Engineer: The target is a Rieske domain-containing protein from Mucilaginibacter pedocola.

Target sequence: MVKDGISIPLNLLNPADGPMAYYIVRNDKLLFPICVFHTDKKNYTALWMQCAHQGAELQVSGNELVCPAHGSAFDSSGKVTNGPAVNGLRTFPVSVLGDDLFIDLRKRKA

Starting binder: MPPFSDDDRELKREIEDFIRRNRLDAEVRLGRPARAEDPNTIEIVRGRGRDRIEPVFFVKGPRDKRAVFDYLDRLARQ

Modelled complex:
């Protein structure tokens, strides 16, 4: 993890039209993983995999993130689809910079 | 939670064998969905580095198996 964010070479990603569902980004300095959904050729969403209810690590189930503790669920944009959570997930801005995908850890979306 | 099927475990072993034969810095993990109607997953855990990207594939049928090995073939060529 770099200080301001994470840069990932695009050549490490699958083609946008492949059957791969998503990516999990891990780093020794991240307390929780970041889930990256690939929505189309150039669009990605990056979601903090900590449940907004009581902070358990989320699991991906289909196209959603689901908390194993109490069943909270969140869609691929981080919005709540099932309680008991009431707030959406933290998200990170994602940009394509040349041949890299950049996940900006400085600015956080609610 | 039910255990993974024999087919799922065999697929995992096939991927492990591929990783070993090609000396890839990777590990394979099977995943169960939280909701039973959703597909199981295969996660390719690459190395212990600073910023790791771990592709995750659904396991719904033979097409998904091919997608995993297509990815692994690309990884082996790097």
């Amino acid at each position: 993890m770099v200080k301001d964010g994470i840069s990932i070479p695009l050549n490490l990603l699958n083609p946008a039209d492949g059957p791969m569902a998503y990516y999990i980004v891990r780093n020794d300095k991240l307390l929780f993983p970041i889930c990256v959904f690939h929505t189309d050729k150039k669009n990605y969403t990056a979601l903090w995999m900590q449940c907004a209810h009581q902070g358990a690590e989320l699991q991906v189930s289909g196209n959603e993130l689901v908390c194993p503790a109490h069943g909270s669920a969140f869609d691929s944009s981080g919005k709540v689809t099932n309680g008991p959570a009431v707030n959406g997930l933290r998200t990170f801005p994602v940009s394509v910079l040349g041949d890299d995908l950049f996940i900006d850890l400085r600015k956080r979306k609610a | 939670m039910p255990p993974f099927s024999d087919d799922d475990r065999e697929l995992k072993r096939e991927i492990e064998d591929f990783i070993r034969r090609n000396r890839l810095d990777a590990e394979v993990r099977l995943g169960r969905p939280a909701r039973a109607e959703d597909p199981n997953t295969i996660e390719i855990v690459r190395g212990r580095g600073r910023d790791r990207i771990e592709p995750v594939f659904f396991v719904k049928g033979p097409r998904d198996k091919r997608a995993v090995f297509d990815y692994l073939d690309r990884l082996a060529r790097q």

Analyst: The structures and binding outcomes here are all a computer model's predictions, not measurements.

Engineer: The first trial swaps the binder's Pro33 to Trp, Arg35 to Thr and Val56 to Tyr. What do those positions touch, and what happens?

Analyst: Pro33 rests on target Ser61, Arg35 hydrogen-bonds to that serine and forms a salt bridge with target Glu64, and Val56 pairs its backbone with target Tyr22. The variant ranks far worse, and the model cannot place it reliably. Lost loop contacts or crowding by the new rings could be responsible. The starting design remains the baseline.

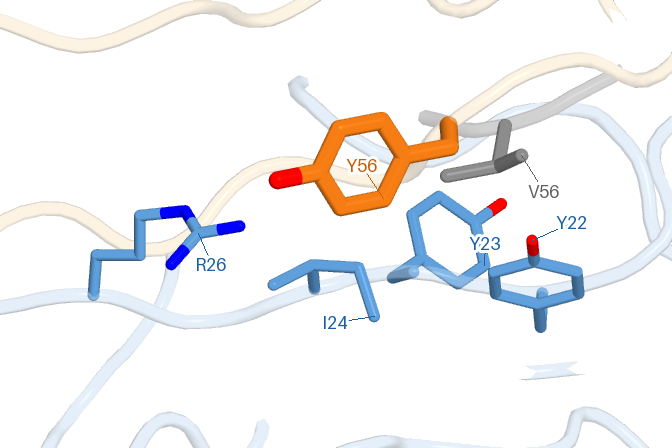
Val56 to Tyr, overlaid on the earlier pose near target Tyr22, Tyr23 and Ile24, with the old side chain gray, the new one orange and target residues blue. Dashes in these pictures mark polar contacts in a single prediction; some don't hold up in repeat predictions, and the text doesn't count them.

Engineer: What about Ala34 to Trp with Arg74 to Leu?

Analyst: Ala34, in a loop, touches target Val66 and bonds through its backbone to Ser61, while Arg74, in the second helix, hydrogen-bonds to target Asn14. Predicted affinity hardly moves, so neither swap is kept. Trp34 retains the bond and spreads over target Gln59, Val66 and Pro68, but Leu74 only grazes target Asn11. Gains and losses may cancel.

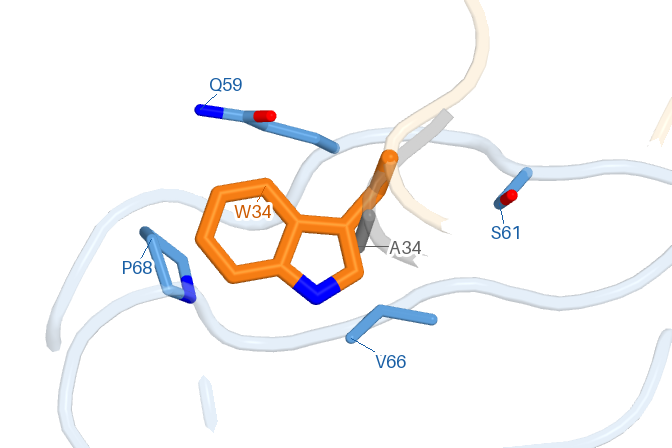
Ala34 to Trp beside target Gln59, Ser61, Val66 and Pro68.

Engineer: And Ala34 to His, Thr41 to Leu and Glu54 to Trp?

Analyst: Ala34 sits by target Ser61 and Val66, and Thr41 brushes target Tyr22. Glu54, in the third strand, pairs with the backbone of target Ile24 and forms a salt bridge with Arg26. This set comes out behind in the prediction. No dependable pose emerges, so the contacts cannot say why.

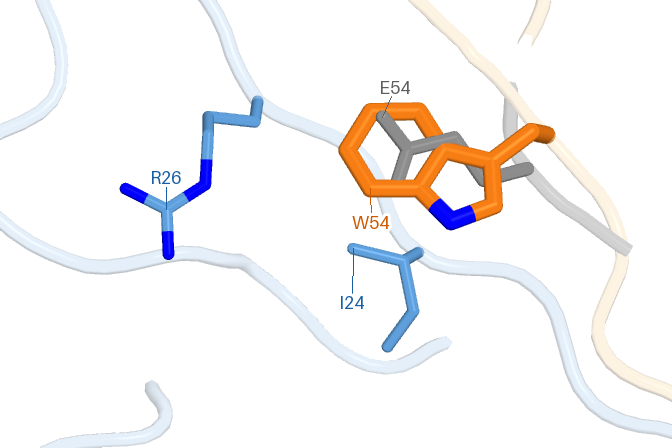
Glu54 to Trp with target Ile24 and Arg26.

Engineer: How do Arg52 to Ile and Ala67 to Val fare?

Analyst: Arg52 pairs backbone to backbone with target Arg26, and Ala67, in the second helix, leans on target Pro19. The ranking is about level, and the baseline stays. Both contacts survive, probably because a main-chain bond can tolerate different side chains and valine is still small and nonpolar.

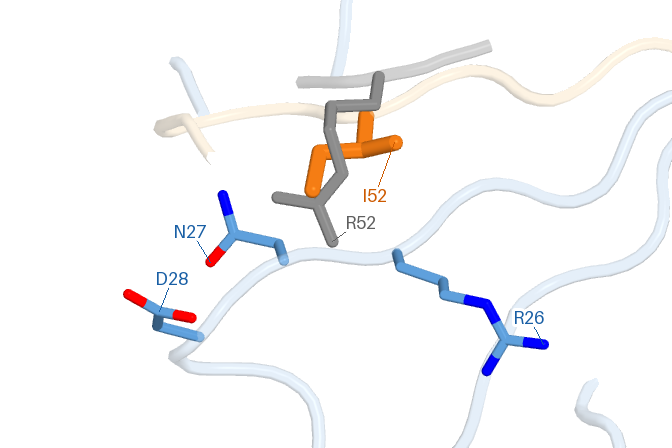
Arg52 to Ile near target Arg26, Asn27 and Asp28.

Engineer: What comes of Arg32 to Tyr plus Glu54 to Ile?

Analyst: Loop residue Arg32 has no lasting target contact, while Glu54 has its backbone bond to target Ile24 and its salt bridge to Arg26. The pair is predicted to stabilize the complex and becomes the baseline. Tyr32 stays out of contact, and Ile54 keeps the backbone bond without the salt bridge. Beta-branched isoleucine suits strands and may steady the pairing, though its effect is not isolated.

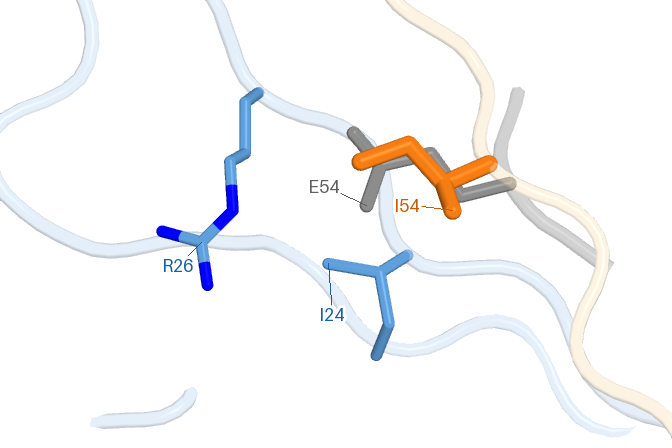
Glu54 to Ile alongside target Ile24 and Arg26.

Engineer: From there, what about Ala34 to Arg, Asp38 to Asn and Tyr71 to His?

Analyst: Ala34 and Asp38 both hydrogen-bond to target Ser61, and Tyr71 lightly touches target Leu12. By the model, this variant is far less likely to bind, and its placement is uncertain. Adding a positive charge and removing a negative one might upset the binder's loop, but that is conjecture.

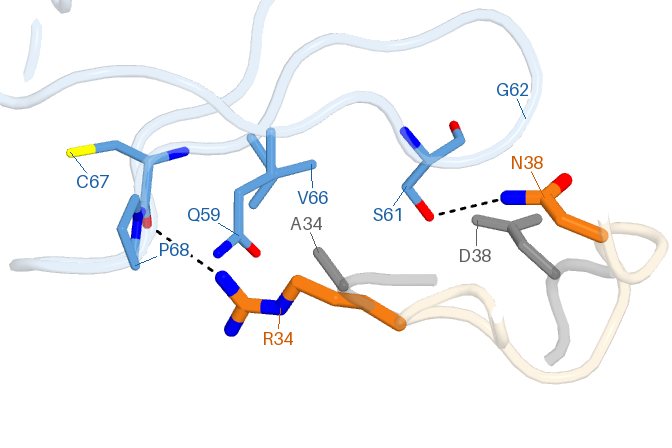
Ala34 to Arg and Asp38 to Asn near target Gln59, Ser61, Gly62 and Val66.

Engineer: What happens with Asp7 to Ala and Phe58 to Pro?

Analyst: Asp7, in the first helix, makes no steady contact. Phe58, in the third strand, lies against target Met20, Tyr22 and Gly62. Predicted affinity rises, and both swaps carry forward. Pro58 meets target Pro19, Met20 and Tyr22, while binder Phe57 gains target Ala21 and binder Ala34 gains target Gln59. Ala7 remains uninvolved, so a plausible reading is that the compact ring lets the strand settle more snugly.

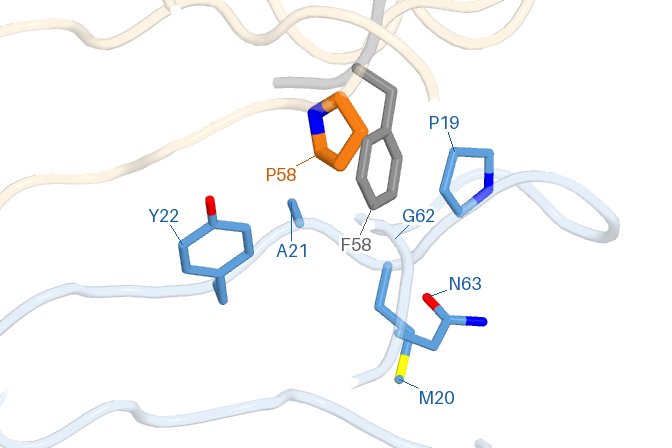
Phe58 to Pro among target Pro19, Met20, Ala21, Tyr22 and Gly62.

Engineer: And Arg52 to Gly with Pro55 to Asn?

Analyst: Both are in the pairing strand, where Arg52 bonds to the backbone of target Arg26 and Pro55 rests on target Tyr23. The design ranks far worse and has no trustworthy pose. Flexible glycine may loosen the strand, and polar asparagine may suit the aromatic surface poorly.

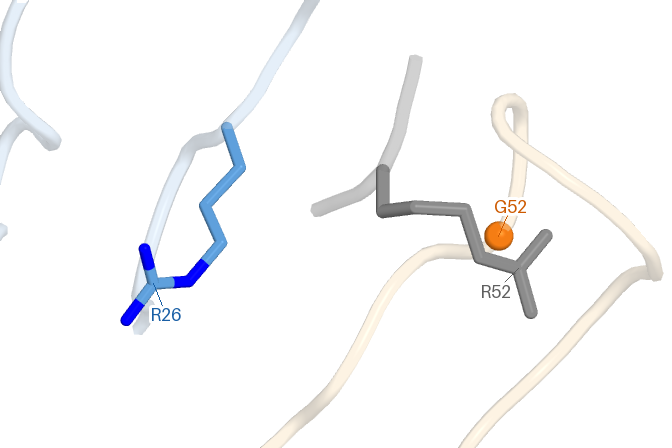
Arg52 to Gly, overlaid on the earlier pose beside target Arg26.

Engineer: How about Pro55 to Phe with Asp64 to Glu?

Analyst: Pro55 sits on target Tyr23, and Asp64, in the second helix, skims target Gly18 and Pro19. These swaps are predicted to destabilize the complex greatly. Phe55 reaches target Ile8 as well as Tyr23, but Glu64 of the binder has no steady partner, and the binder's loop loses its backbone bonds to target Ser61 and its salt bridge. The bulky ring may lever the binder out of position.

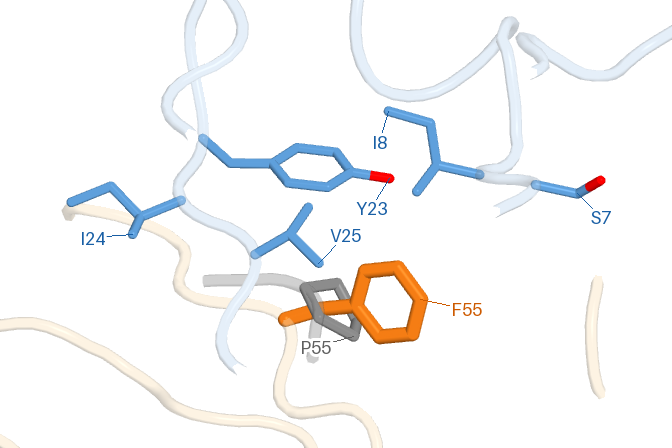
Pro55 to Phe near target Ile8 and Tyr23, with the old binder overlaid on the new pose.

Engineer: What do Arg35 to Lys and Pro58 to Ser do?

Analyst: Arg35 engages target Ser61, Glu64 and Val66, and Pro58 covers target Pro19, Met20 and Tyr22. Predicted affinity falls sharply. Lys35 merely touches target Ser61, with no salt bridge despite its charge, and Ser58 scarcely reaches target Met20. Binder Ala34 and Asp38 also lose contacts, suggesting that both the loop and the strand's nonpolar end loosen.

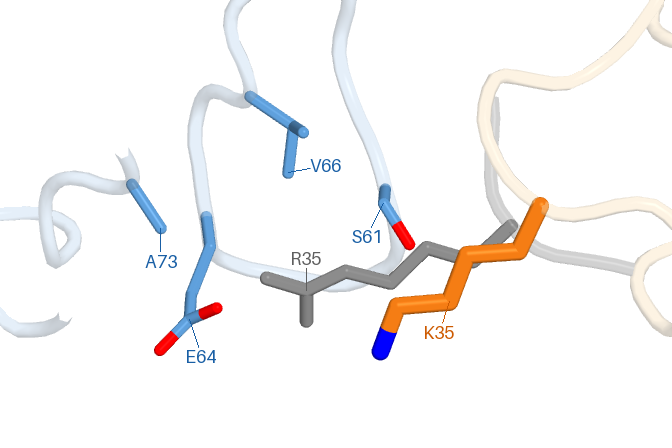
Arg35 to Lys with target Ser61, Glu64 and Val66.

Engineer: Suppose the swaps are Ala34 to Gly and Arg74 to Asp?

Analyst: Ala34 touches target Gln59 and bonds to Ser61, while Arg74 now lies on target Leu13. The prediction is essentially a tie, so the baseline holds. Gly34 finds a backbone bond with target Val60 instead, and Asp74 only brushes target Asn11. Neither original side chain appears essential.

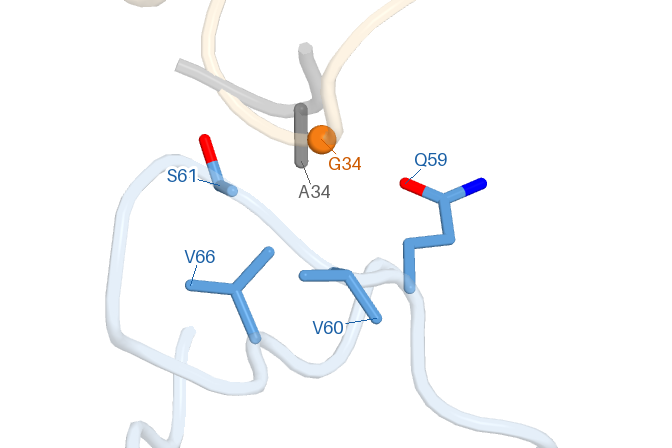
Ala34 to Gly beside target Gln59, Val60 and Ser61.

Engineer: What about Thr41 to Ser and Pro58 to Tyr?

Analyst: Thr41, in the second strand, grazes target Tyr22, which Pro58 contacts along with target Pro19 and Met20. This trial ranks worse. Ser41 has no steady contact. Tyr58 hydrogen-bonds to the backbone of target Gly62 but gives up Pro19, and binder Phe57 shifts from target Ala21 to Asn14. Like the original phenylalanine, a large ring may seat the strand less well.

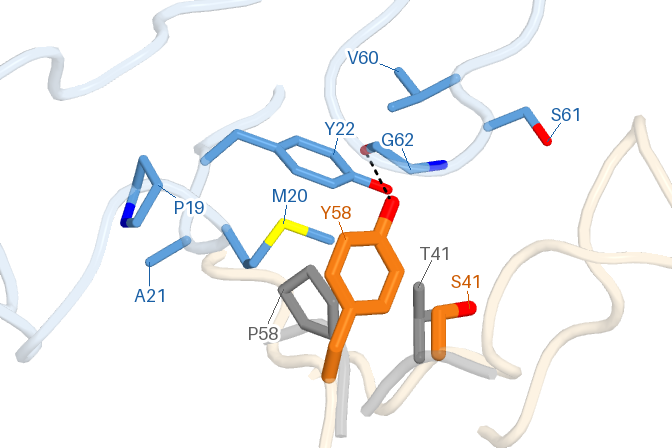
Pro58 to Tyr and Thr41 to Ser near target Pro19, Met20, Tyr22 and Gly62.

Engineer: And Pro58 to Lys together with Arg74 to Lys?

Analyst: Pro58 occupies that same nonpolar patch, and Arg74 touches target Leu13. The variant comes out far behind in the prediction. Lys58 bonds to the backbone of target Gly62 but leaves the patch, Lys74 hardly meets target Asn11, and the binder's loop loses backbone bonds to target Ser61. The new polar bond seems a poor substitute for nonpolar packing.

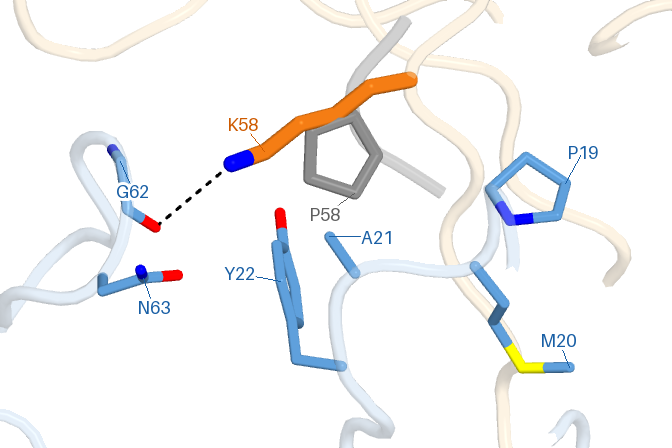
Pro58 to Lys among target Pro19, Met20, Tyr22 and Gly62.

Engineer: How does Met1 to Gln with Gly47 to Arg compare?

Analyst: Neither Met1, at the chain's tip, nor Gly47, in the second strand, steadily touches the target. The design is more likely to bind, by the model, and becomes the baseline. The new residues make no steady contact either, but binder Asp38 bonds to target Gly62, binder Asp51 forms a salt bridge with target Lys3, and binder Ile54 packs against target Ile24. Any effect looks indirect, perhaps from stiffening a strand by replacing glycine.

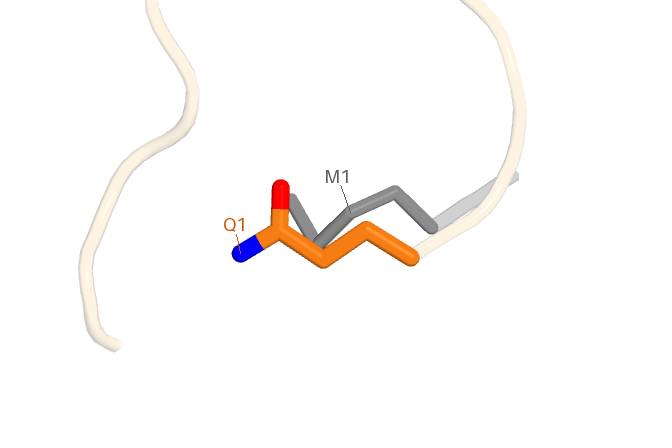
Met1 to Gln, with no target residue near enough to be drawn.

Engineer: What follows from Ser5 to Thr, Asp8 to Gln and Pro55 to Ala?

Analyst: Of these, only Pro55 has a steady partner, target Tyr23. The trial comes out ahead in the prediction, and all three swaps join the baseline. Ala55 keeps that contact, while Thr5 and Gln8 make none. Binder Ala67 gains target Pro15, although several loop hydrogen bonds disappear. Alanine may stay small enough while allowing a more regular strand than proline, but the credit cannot be separated.

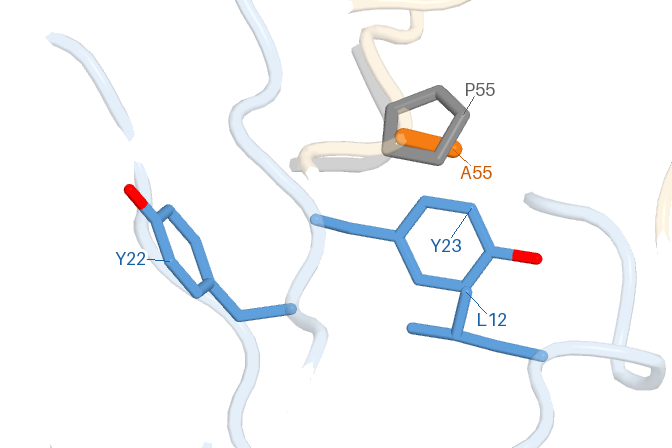
Pro55 to Ala with target Leu12, Tyr22 and Tyr23.

Engineer: Then Asp51 to Arg and Ala55 to Gln?

Analyst: Asp51, early in the pairing strand, touches target Ile6 and hydrogen-bonds to Asn27, and Ala55 faces target Tyr23. Predicted affinity falls steeply, with no reliable pose to inspect. Reversing the charge near target Lys3 could hurt, as could a longer side chain at binder position 55.

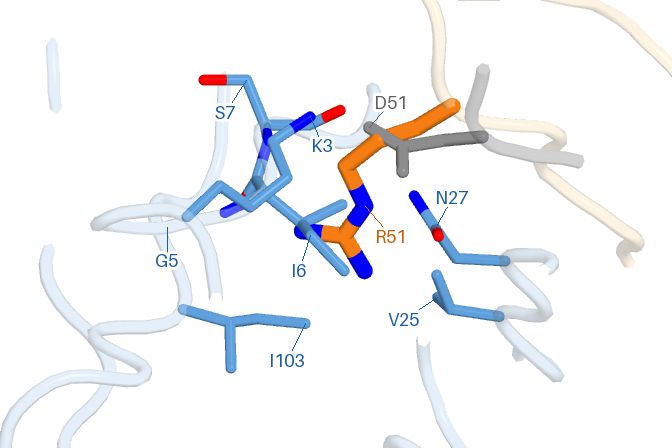
Asp51 to Arg, overlaid on the earlier pose near target Lys3, Ile6 and Asn27.

Engineer: What about Arg52 to Lys and Val56 to Ile?

Analyst: Arg52 and Val56 pair with the backbones of target Arg26 and Tyr22, respectively, and lean on those residues. The ranking barely changes, and neither swap is kept. Both pairings persist, and Ile56 also reaches target Ile24. Binder Ala67 loses target Pro15, and binder Asp64 nears the like-charged target Asp17, possibly offsetting any gain.

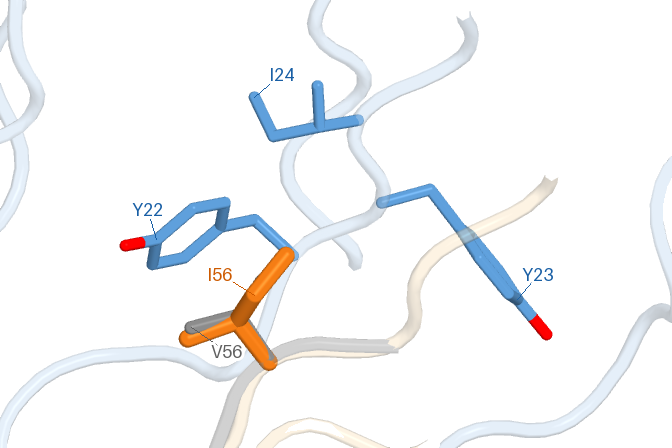
Val56 to Ile beside target Tyr22, Tyr23 and Ile24.

Engineer: How do Asp51 to Tyr and Pro58 to Asp turn out?

Analyst: Asp51 contacts target Ile6 and Asn27, and Pro58 now rests on target Pro19 and Met20. The pair is predicted to destabilize the complex severely. Tyr51 spreads across target Ile6, Val25, Asn27, Leu30 and Leu105 but loses the hydrogen bond to Asn27, while Asp58 only skims target Pro19. A charge at that nonpolar patch may outweigh the added packing, though tyrosine could also be at fault.

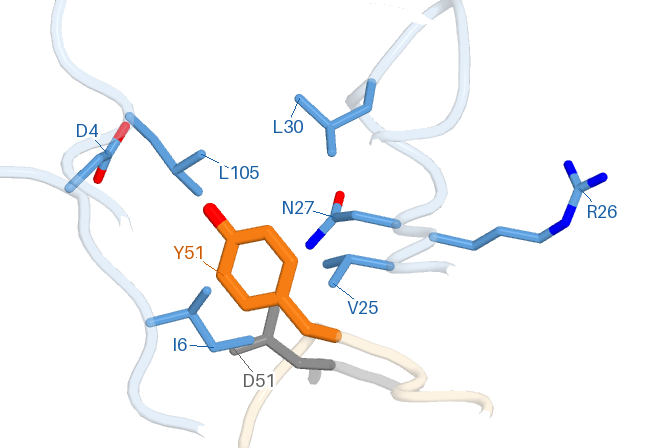
Asp51 to Tyr among target Ile6, Val25, Asn27, Leu30 and Leu105.

Engineer: And Ala67 to Gly, Asp70 to Ser and Tyr71 to Phe?

Analyst: Along the second helix, Ala67 meets target Pro15, Asp70 meets target Leu13, and Tyr71 meets target Asn11 and Leu12. By the model, binding is about as likely as before, so the baseline stands. Gly67 and Ser70 lose steady contact, and Phe71 just brushes target Tyr23, suggesting that these helix contacts contribute little.

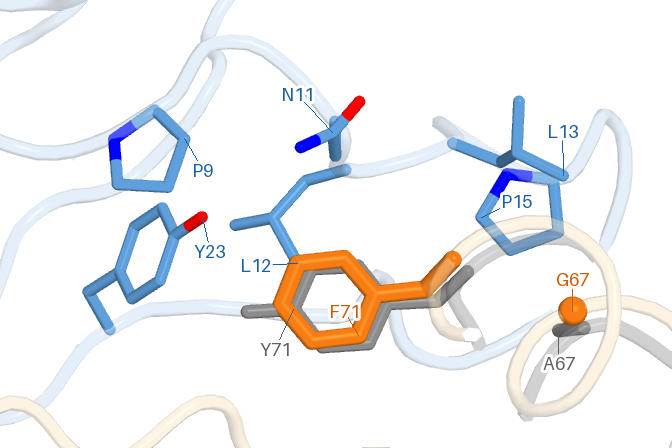
Tyr71 to Phe and Ala67 to Gly near target Asn11, Leu12, Pro15 and Tyr23.

Engineer: Which design is best overall?

Analyst: The one carrying Met1 to Gln, Ser5 to Thr, Asp7 to Ala, Asp8 to Gln, Arg32 to Tyr, Gly47 to Arg, Glu54 to Ile, Pro55 to Ala and Phe58 to Pro. It ranks far better than the start, and its interface is predicted with confidence.

Final binder: QPPFTDAQRELKREIEDFIRRNRLDAEVRLGYPARAEDPNTIEIVRRRGRDRIIAVFPVKGPRDKRAVFDYLDRLARQ

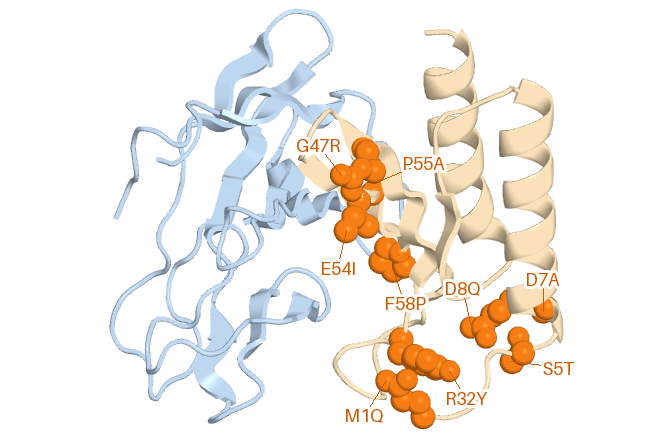
The whole final complex, with the target pale blue, the binder pale orange and side chains that differ from the start as orange spheres.

Engineer: So what does this target want from a binder?

Analyst: The predictions favor a strand whose positions 52, 54 and 56 pair with the backbones of target Arg26, Ile24 and Tyr22. They favor beta-branched side chains at binder positions 54 and 56, a small alanine at 55 against target Tyr23, and a compact proline at 58 against target Pro19 and Met20. On either side, the best design keeps binder Asp51 at target Asn27, and binder Arg35 and Asp38 at target Ser61. The second helix looks more tolerant, and position 52 accepts isoleucine or lysine.

The predictions disfavor bulky or polar residues at 55, aromatic, polar or charged ones at 58, and large rings at 54 or 56. Every trial combines swaps, so these preferences are inferences, but extra contacts from a bigger side chain repeatedly fail to raise predicted affinity.